Researcher: How does a small helical protein grip a surface where greasy and aromatic side chains lie among serines and charged groups? It has to cover the first kind while giving the others polar partners. The target here is a bacterial SpoVT-AbrB domain-containing protein, and the binder is a 92-residue minibinder.

Target: MSNIVVTSTGFRKFHAEINEGDNKDRRYDVTVPEELIRELKLTEDDLAKVVHQSFTFLLEREPTSSIMPQFSLDVISRYFPDYMETLRKRI

Starting design: MPDSPEIERIIRLLRRLGRRRRPSEELRERLVELFAPNEEYWPVVLFASRIADGEREPRYERELRAALRRVRREDPEVIAEAVRILEEFVAQ

The predicted pose of the binder on its target:
Amino acid sequence: MSNIVVTSTGFRKFHAEINEGDNKDRRYDVTVPEELIRELKLTEDDLAKVVHQSFTFLLEREPTSSIMPQFSLDVISRYFPDYMETLRKRI
Amino acid sequence: MPDSPEIERIIRLLRRLGRRRRPSEELRERLVELFAPNEEYWPVVLFASRIADGEREPRYERELRAALRRVRREDPEVIAEAVRILEEFVAQ
């Protein structure tokens, strides 16, 4: 069972903690780039949800041990072409 | 067209690990540590992990080779370290 907790750490910056039970906790620091905000027409209040949904998307496809510890969310779209479309449907 | 000896060695080592059918969270963590400073190298982690886990999809090897060619051009010392890490895990 995975639990994703997202907290703001600064301007468009977030910390995500993913707990998979069995003491497998992993931590990530991410930035939400301006391009993503513009394309999805997000407000600042939407960003934590976008980060949460981005990790949900990744965990459907990858184990936590394969996710980079620090990245900008636009990196996801480079290697997962359906990311933006999927995100639009979920937010 | 054949890839460099280092890339061919990485592929062989990953196939050997995949034949063991013993997925390794530690290997994935080591690969992230090595490649994560450059976000463009994430495909190496993604596809190498699949092969090392025993998945035999030809696409994974093709994608990995393309990613490794980029790493080799830009950071050949990272390629050399990847070989050493994989040799370490094969020796276990």
């Amino acid at each position: 069972m995975s639990n994703i907790v997202v907290t703001s750490t600064g301007f468009r910056k977030f910390h995500a903690e993913i707990n998979e039970g069995d003491n497998k906790d992993r931590r990530y620091d991410v930035t939400v780039p301006e391009e993503l905000i513009r394309e999805l027409k997000l407000t600042e209040d939407d960003l934590a949800k976008v980060v949460h949904q981005s990790f949900t998307f990744l965990l459907e496809r990858e184990p936590t041990s394969s996710i980079m510890p620090q990245f900008s969310l636009d990196v996801i779209s480079r290697y997962f072409p359906d990311y933006m479309e999927t995100l639009r449907k979920r937010i | 067209m054949p890839d460099s000896p280092e890339i061919e060695r990485i592929i062989r080592l990953l196939r050997r690990l995949g034949r063991r059918r013993r997925p390794s969270e530690e290997l994935r963590e080591r690969l992230v540590e090595l490649f994560a400073p450059n976000e463009e190298y994430w495909p190496v982690v993604l596809f190498a992990s699949r092969i090392a886990d025993g998945e035999r999809e030809p696409r994974y090897e093709r994608e990995l080779r393309a990613a490794l060619r980029r790493v080799r051009r830009e950071d050949p010392e990272v390629i050399a370290e990847a070989v050493r890490i994989l040799e370490e895990f094969v020796a276990q």

Modeller: All the structures and changes in binding here come from computation, with none measured. The binder meets the target through its second and third helices. Helix 2 runs past the target's R26, P63, S65, S66 and M68. Helix 3 sets W42 among the target's L58, I67, M68, V75 and F80, and reaches R61, E62 and Y79.

Researcher: What does E25D do in the binder's helix 2?

Modeller: It is predicted to bind more tightly and becomes the running best. E25 forms a salt bridge with the target's R26 and rests against S65. Aspartate, one methylene shorter, pairs with the target's K24 instead and adds a hydrogen bond to S65. The shorter reach seems to place the carboxylate where it can serve both partners.

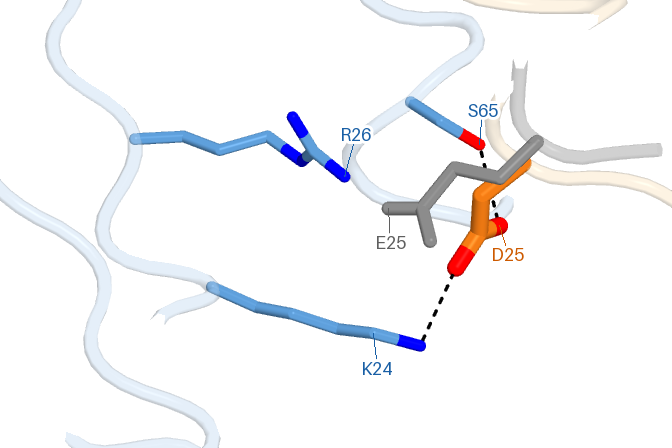
E25D beside target K24, R26 and S65, with the old side chain gray, the new one orange and the target's residues blue. Throughout, dashed lines are the polar contacts of just the one model drawn; the discussion ignores those that don't recur across predictions.

Researcher: And I79L, in helix 5?

Modeller: Predicted affinity is essentially unchanged, so the mutation is not kept. Neither isomer makes steady contact with the target. Elsewhere, binder E29 lets go of target R26, while E39 and L46 gain contacts with the target's S72 and Y79, to no net effect.

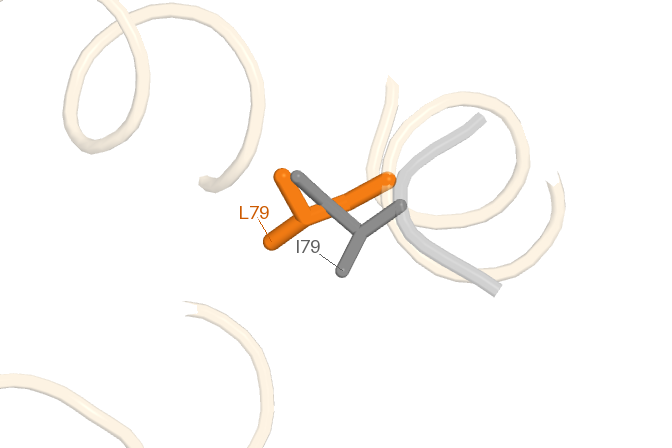
I79L, with no target residue near enough to be drawn.

Researcher: What about D25S?

Modeller: That variant underperforms the running best in silico. Serine only grazes the target's R26 and S65, giving up the salt bridge to K24 and the hydrogen bond to S65. Being small and polar is apparently not enough here, and D25 stays.

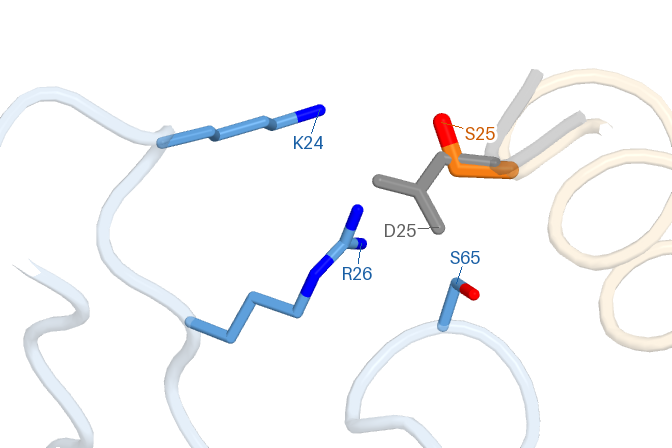
D25S with target K24, R26 and S65.

Researcher: How does S49Q fare, in helix 3?

Modeller: Predicted affinity falls sharply, and the mutation is dropped. S49 just brushes the target's S66. With glutamine the complex has no reliable modelled arrangement, so there are no new contacts to read. One possibility is that the longer side chain lacks room.

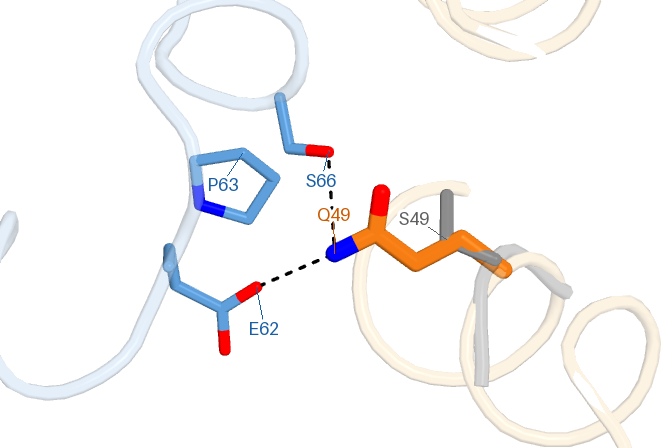
S49Q near target E62, P63 and S66.

Researcher: Suppose helix 2 carries V32Y.

Modeller: It is predicted to bind far more weakly. V32 sits against the target's S66, whereas the tyrosine variant cannot be placed on the target with confidence. I infer that the space suits a compact side chain better than a ring. Valine remains.

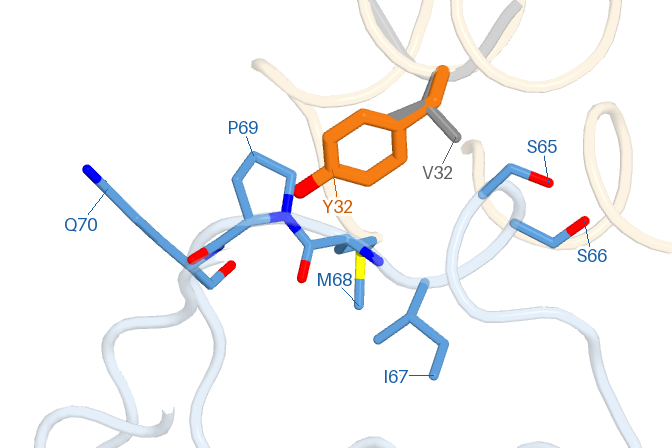
V32Y, overlaid on the earlier design's pose, with target S65 through Q70.

Researcher: What happens with P43F/L46I, both in helix 3?

Modeller: The pair underperforms badly in silico and is set aside. F43 lies against the target's Y79, as proline does. I46 keeps leucine's contact with target E62 but trades F80 for Y79. Binder W42 also loses F80, and R50 loses its hydrogen bond to the target's R61 backbone. Helix 3 may sit differently, though the blame cannot be divided between the mutations.

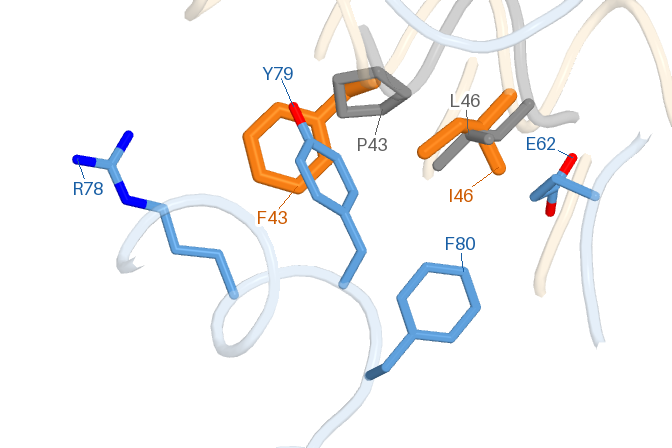
P43F/L46I with target E62, R78, Y79 and F80.

Researcher: And E40N/P43E?

Modeller: Predicted affinity drops steeply, so neither is kept. E40 only skims the target's R78 and Y79, while N40 hydrogen-bonds to R78 and, through its backbone, to Y79. E43 still touches Y79. However, binder R28 and R50 lose their hydrogen bonds to target S65 and the R61 backbone. New local bonds can come with losses across the interface, and either mutation could be responsible.

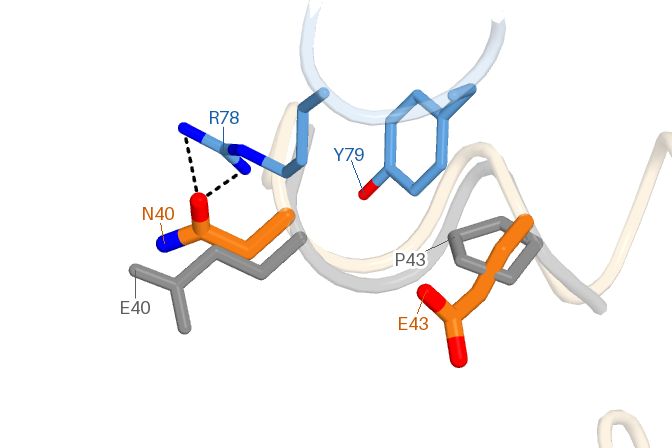
E40N/P43E with target R78 and Y79.

Researcher: What does V32M give?

Modeller: Much weaker predicted binding, and valine is retained. Methionine extends beyond the target's S66 to I67, M68 and P69, but binder A36 parts from M68 and V45 from S66. The longer side chain may prop the surfaces apart, so touching more residues need not mean fitting better.

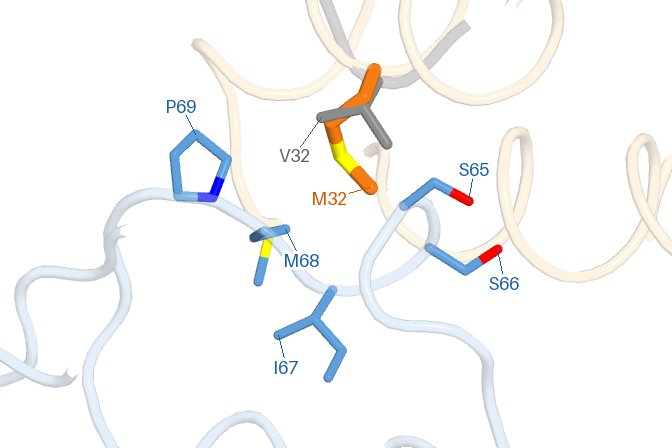
V32M with target S65, S66, I67, M68 and P69.

Researcher: What about P43V alone?

Modeller: It underperforms the running best by a wide margin in silico and is discarded. Valine still meets the target's Y79, as does binder L46 now, but W42 loses target F80, R50 its bond to the R61 backbone, and E29 its packing against R26. The W42 and R50 losses echo P43F/L46I, suggesting that a side chain projecting from position 43 can unsettle helix 3.

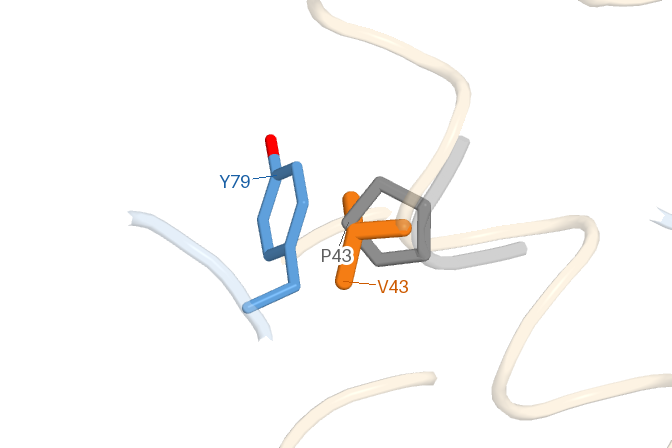
P43V beside target Y79.

Researcher: How does D25Q compare?

Modeller: Predicted affinity falls a long way, and aspartate stays. Glutamine still leans on the target's S65, but without the hydrogen bond or the salt bridge to K24. Taken with glutamate and serine, this suggests that the position favors both negative charge and short reach. Glutamine offers neither.

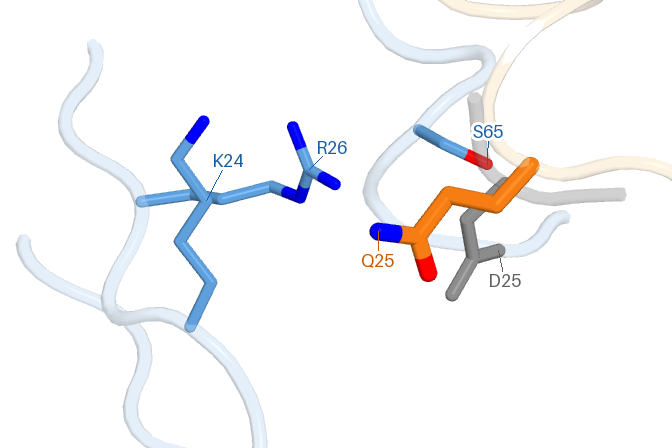
D25Q with target K24, R26 and S65.

Researcher: What comes of P43G/E57D?

Modeller: This variant outperforms in silico, and both mutations join E25D in the running best. Where proline rests against the target's Y79, glycine makes a backbone hydrogen bond to it. Binder L46 also reaches Y79, E39 bonds to the target's S72 backbone, and E29 switches from target R26 to K24, although V45 loses S66. Removing the side chain plausibly lets the tyrosine approach the helix. Binder position 57 lies in a loop and has no steady target contact with either acid, but no variant separates the two mutations.

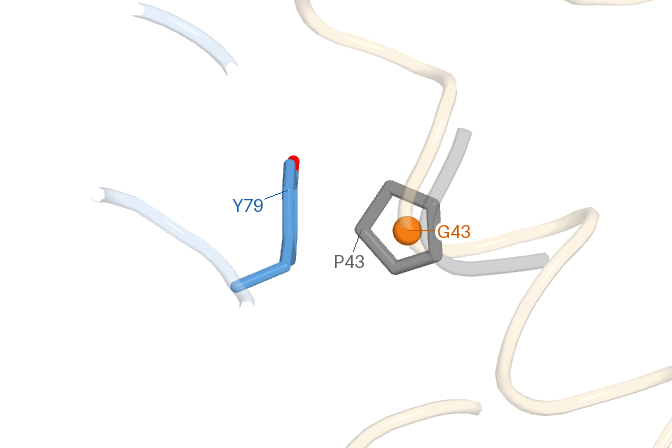
P43G beside target Y79.

Researcher: And R20Q/F47N?

Modeller: Predicted binding holds about level, and the running best stands. Position 20, in helix 1, has no lasting target contact either way. In helix 3, N47 gives up phenylalanine's contact with the target's Y79, while V45 regains target S66. That aromatic contact looks dispensable, unless the other changes compensate.

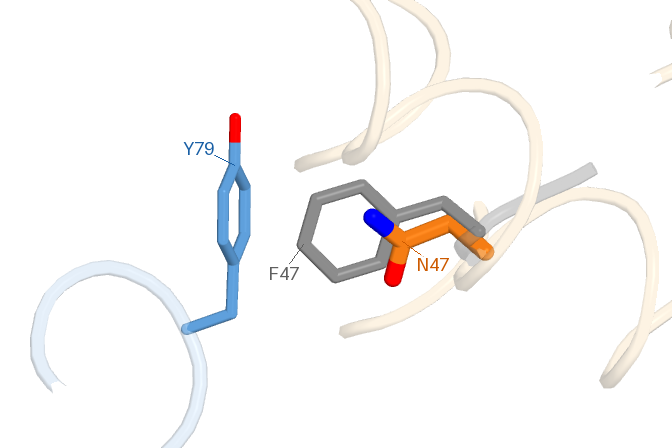
F47N near target Y79.

Researcher: What does V32H do?

Modeller: It is predicted to bind much more weakly and is not adopted. Valine's contact with the target's S66 gives way to a complex with no dependable placement. Histidine, tyrosine and methionine differ in chemistry but are all larger than valine, which points to size as the likely problem.

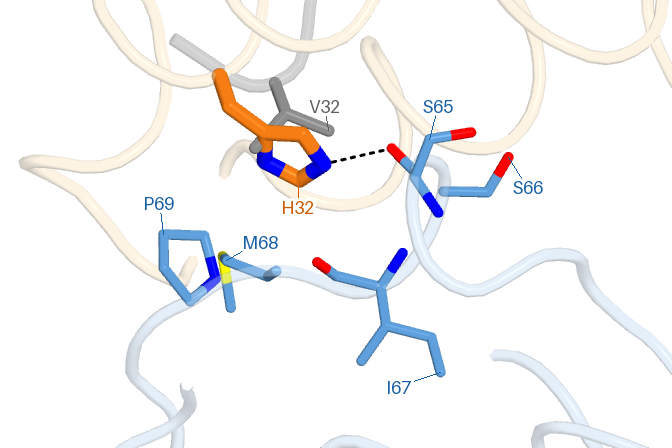
V32H with target S65, S66, I67, M68 and P69.

Researcher: What about M1G, at the binder's N-terminus?

Modeller: Predicted affinity rises, and G1 is carried into the running best. Neither methionine nor glycine has a steady contact with the target from this loop, so the contacts do not explain the gain.

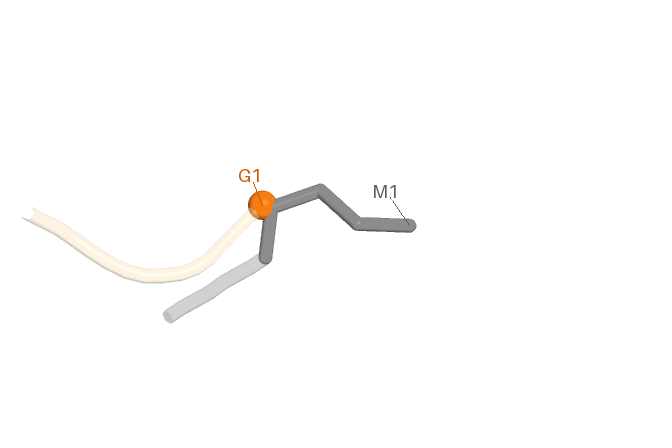
M1G, with no target residue within drawing range.

Researcher: How does E39D turn out, in helix 3?

Modeller: It underperforms in silico, so glutamate is kept. Both acids lie against the target's M68 and V75, but only glutamate hydrogen-bonds to the S72 backbone. Binder E40 gains a backbone bond to target Y79, evidently without making up the difference. The shortening that helps at position 25 seems to leave this carboxylate out of reach.

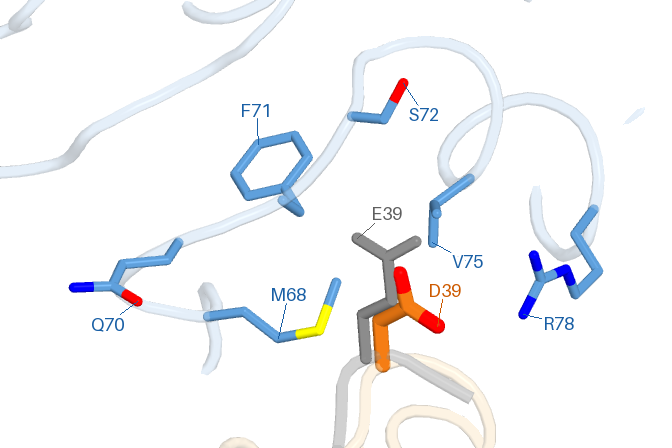
E39D with target M68, Q70, F71, S72, V75 and R78.

Researcher: And R28N/G43Q, one in each contacting helix?

Modeller: Predicted affinity falls heavily, and both are left behind. R28 lies along the target's P63 and S65, whereas N28 leaves P63, hydrogen-bonds to S65 and touches S66. Q43 replaces glycine's backbone bond to target Y79 with side-chain packing. Among other shifts, binder A36 loses target M68, and W42 gains I67 but loses F80. This fits the earlier trouble with projecting side chains at 43, though R28N may contribute too.

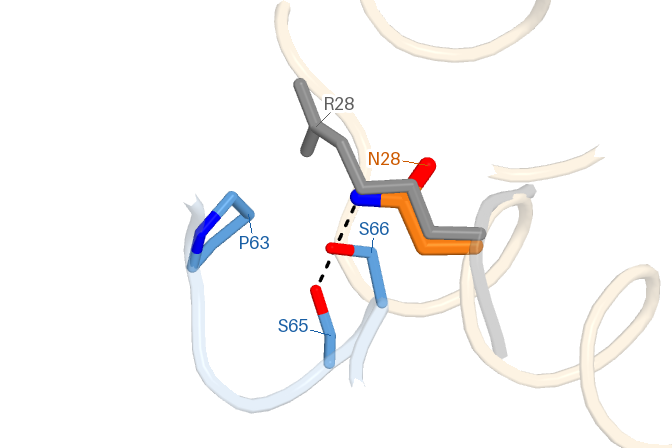
R28N with target P63, S65 and S66.

Researcher: What about E29D/R50M?

Modeller: The variant is predicted to bind far more weakly and is not carried forward. In the running best, E29 pairs with the target's K24 and touches S65, while R50 pairs with target E62 and bonds to the R61 backbone. The variant yields no trustworthy pose. Methionine cannot supply arginine's polar interactions, and aspartate may fall short of its partner, but their effects cannot be separated.

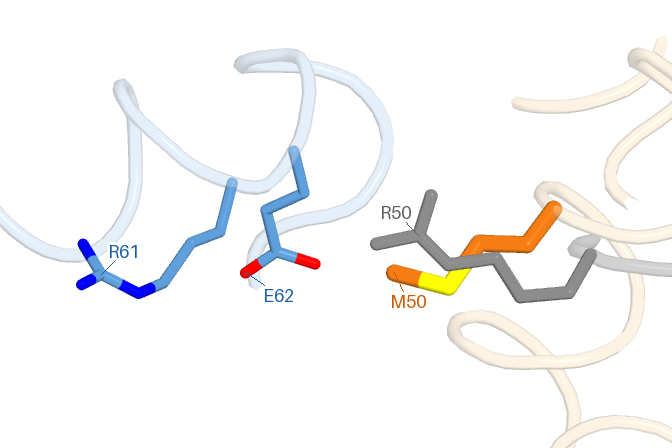
R50M with target R61 and E62.

Researcher: Which design is best overall?

Modeller: The one carrying M1G/E25D/P43G/E57D. It is predicted to bind far more tightly than the starting design, with a confidently modelled interface.

Final design: GPDSPEIERIIRLLRRLGRRRRPSDELRERLVELFAPNEEYWGVVLFASRIADGERDPRYERELRAALRRVRREDPEVIAEAVRILEEFVAQ

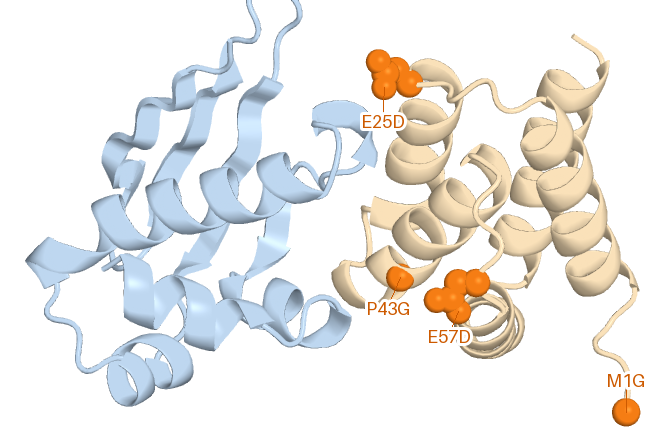
The whole final complex, with the target pale blue, the binder pale orange and the side chains that differ from the start as orange spheres.

Researcher: So what does this target want from a binder?

Modeller: The predictions favor a hydrophobic center with polar side chains of the right length around it. Binder W42 lies among the target's L58, M68, V75, Y79 and F80 and bonds to the S66 backbone, supported by L46, V45 and A36. W42, V45 and A36 are never mutated, so their roles are read from the structure alone.

On helix 2, the predictions favor a short acid at 25 by the target's S65, where D25 ends up while E29 holds the salt bridge to K24, and a compact valine at 32 against S66. On helix 3, they favor glutamate at 39 to reach the target's S72 backbone, glycine at 43 beside Y79, and a small residue at 49. Binder R28 by target P63, E40 by R78 and R50 by E62 complete the edge, though each is changed only alongside another mutation.

What the predictions disfavor is extra bulk at 32 or 49, a projecting side chain at 43, a neutral residue at 25 and a shorter acid at 39. An added contact deserves caution when it comes with looser packing elsewhere, especially between binder W42 and the target's F80.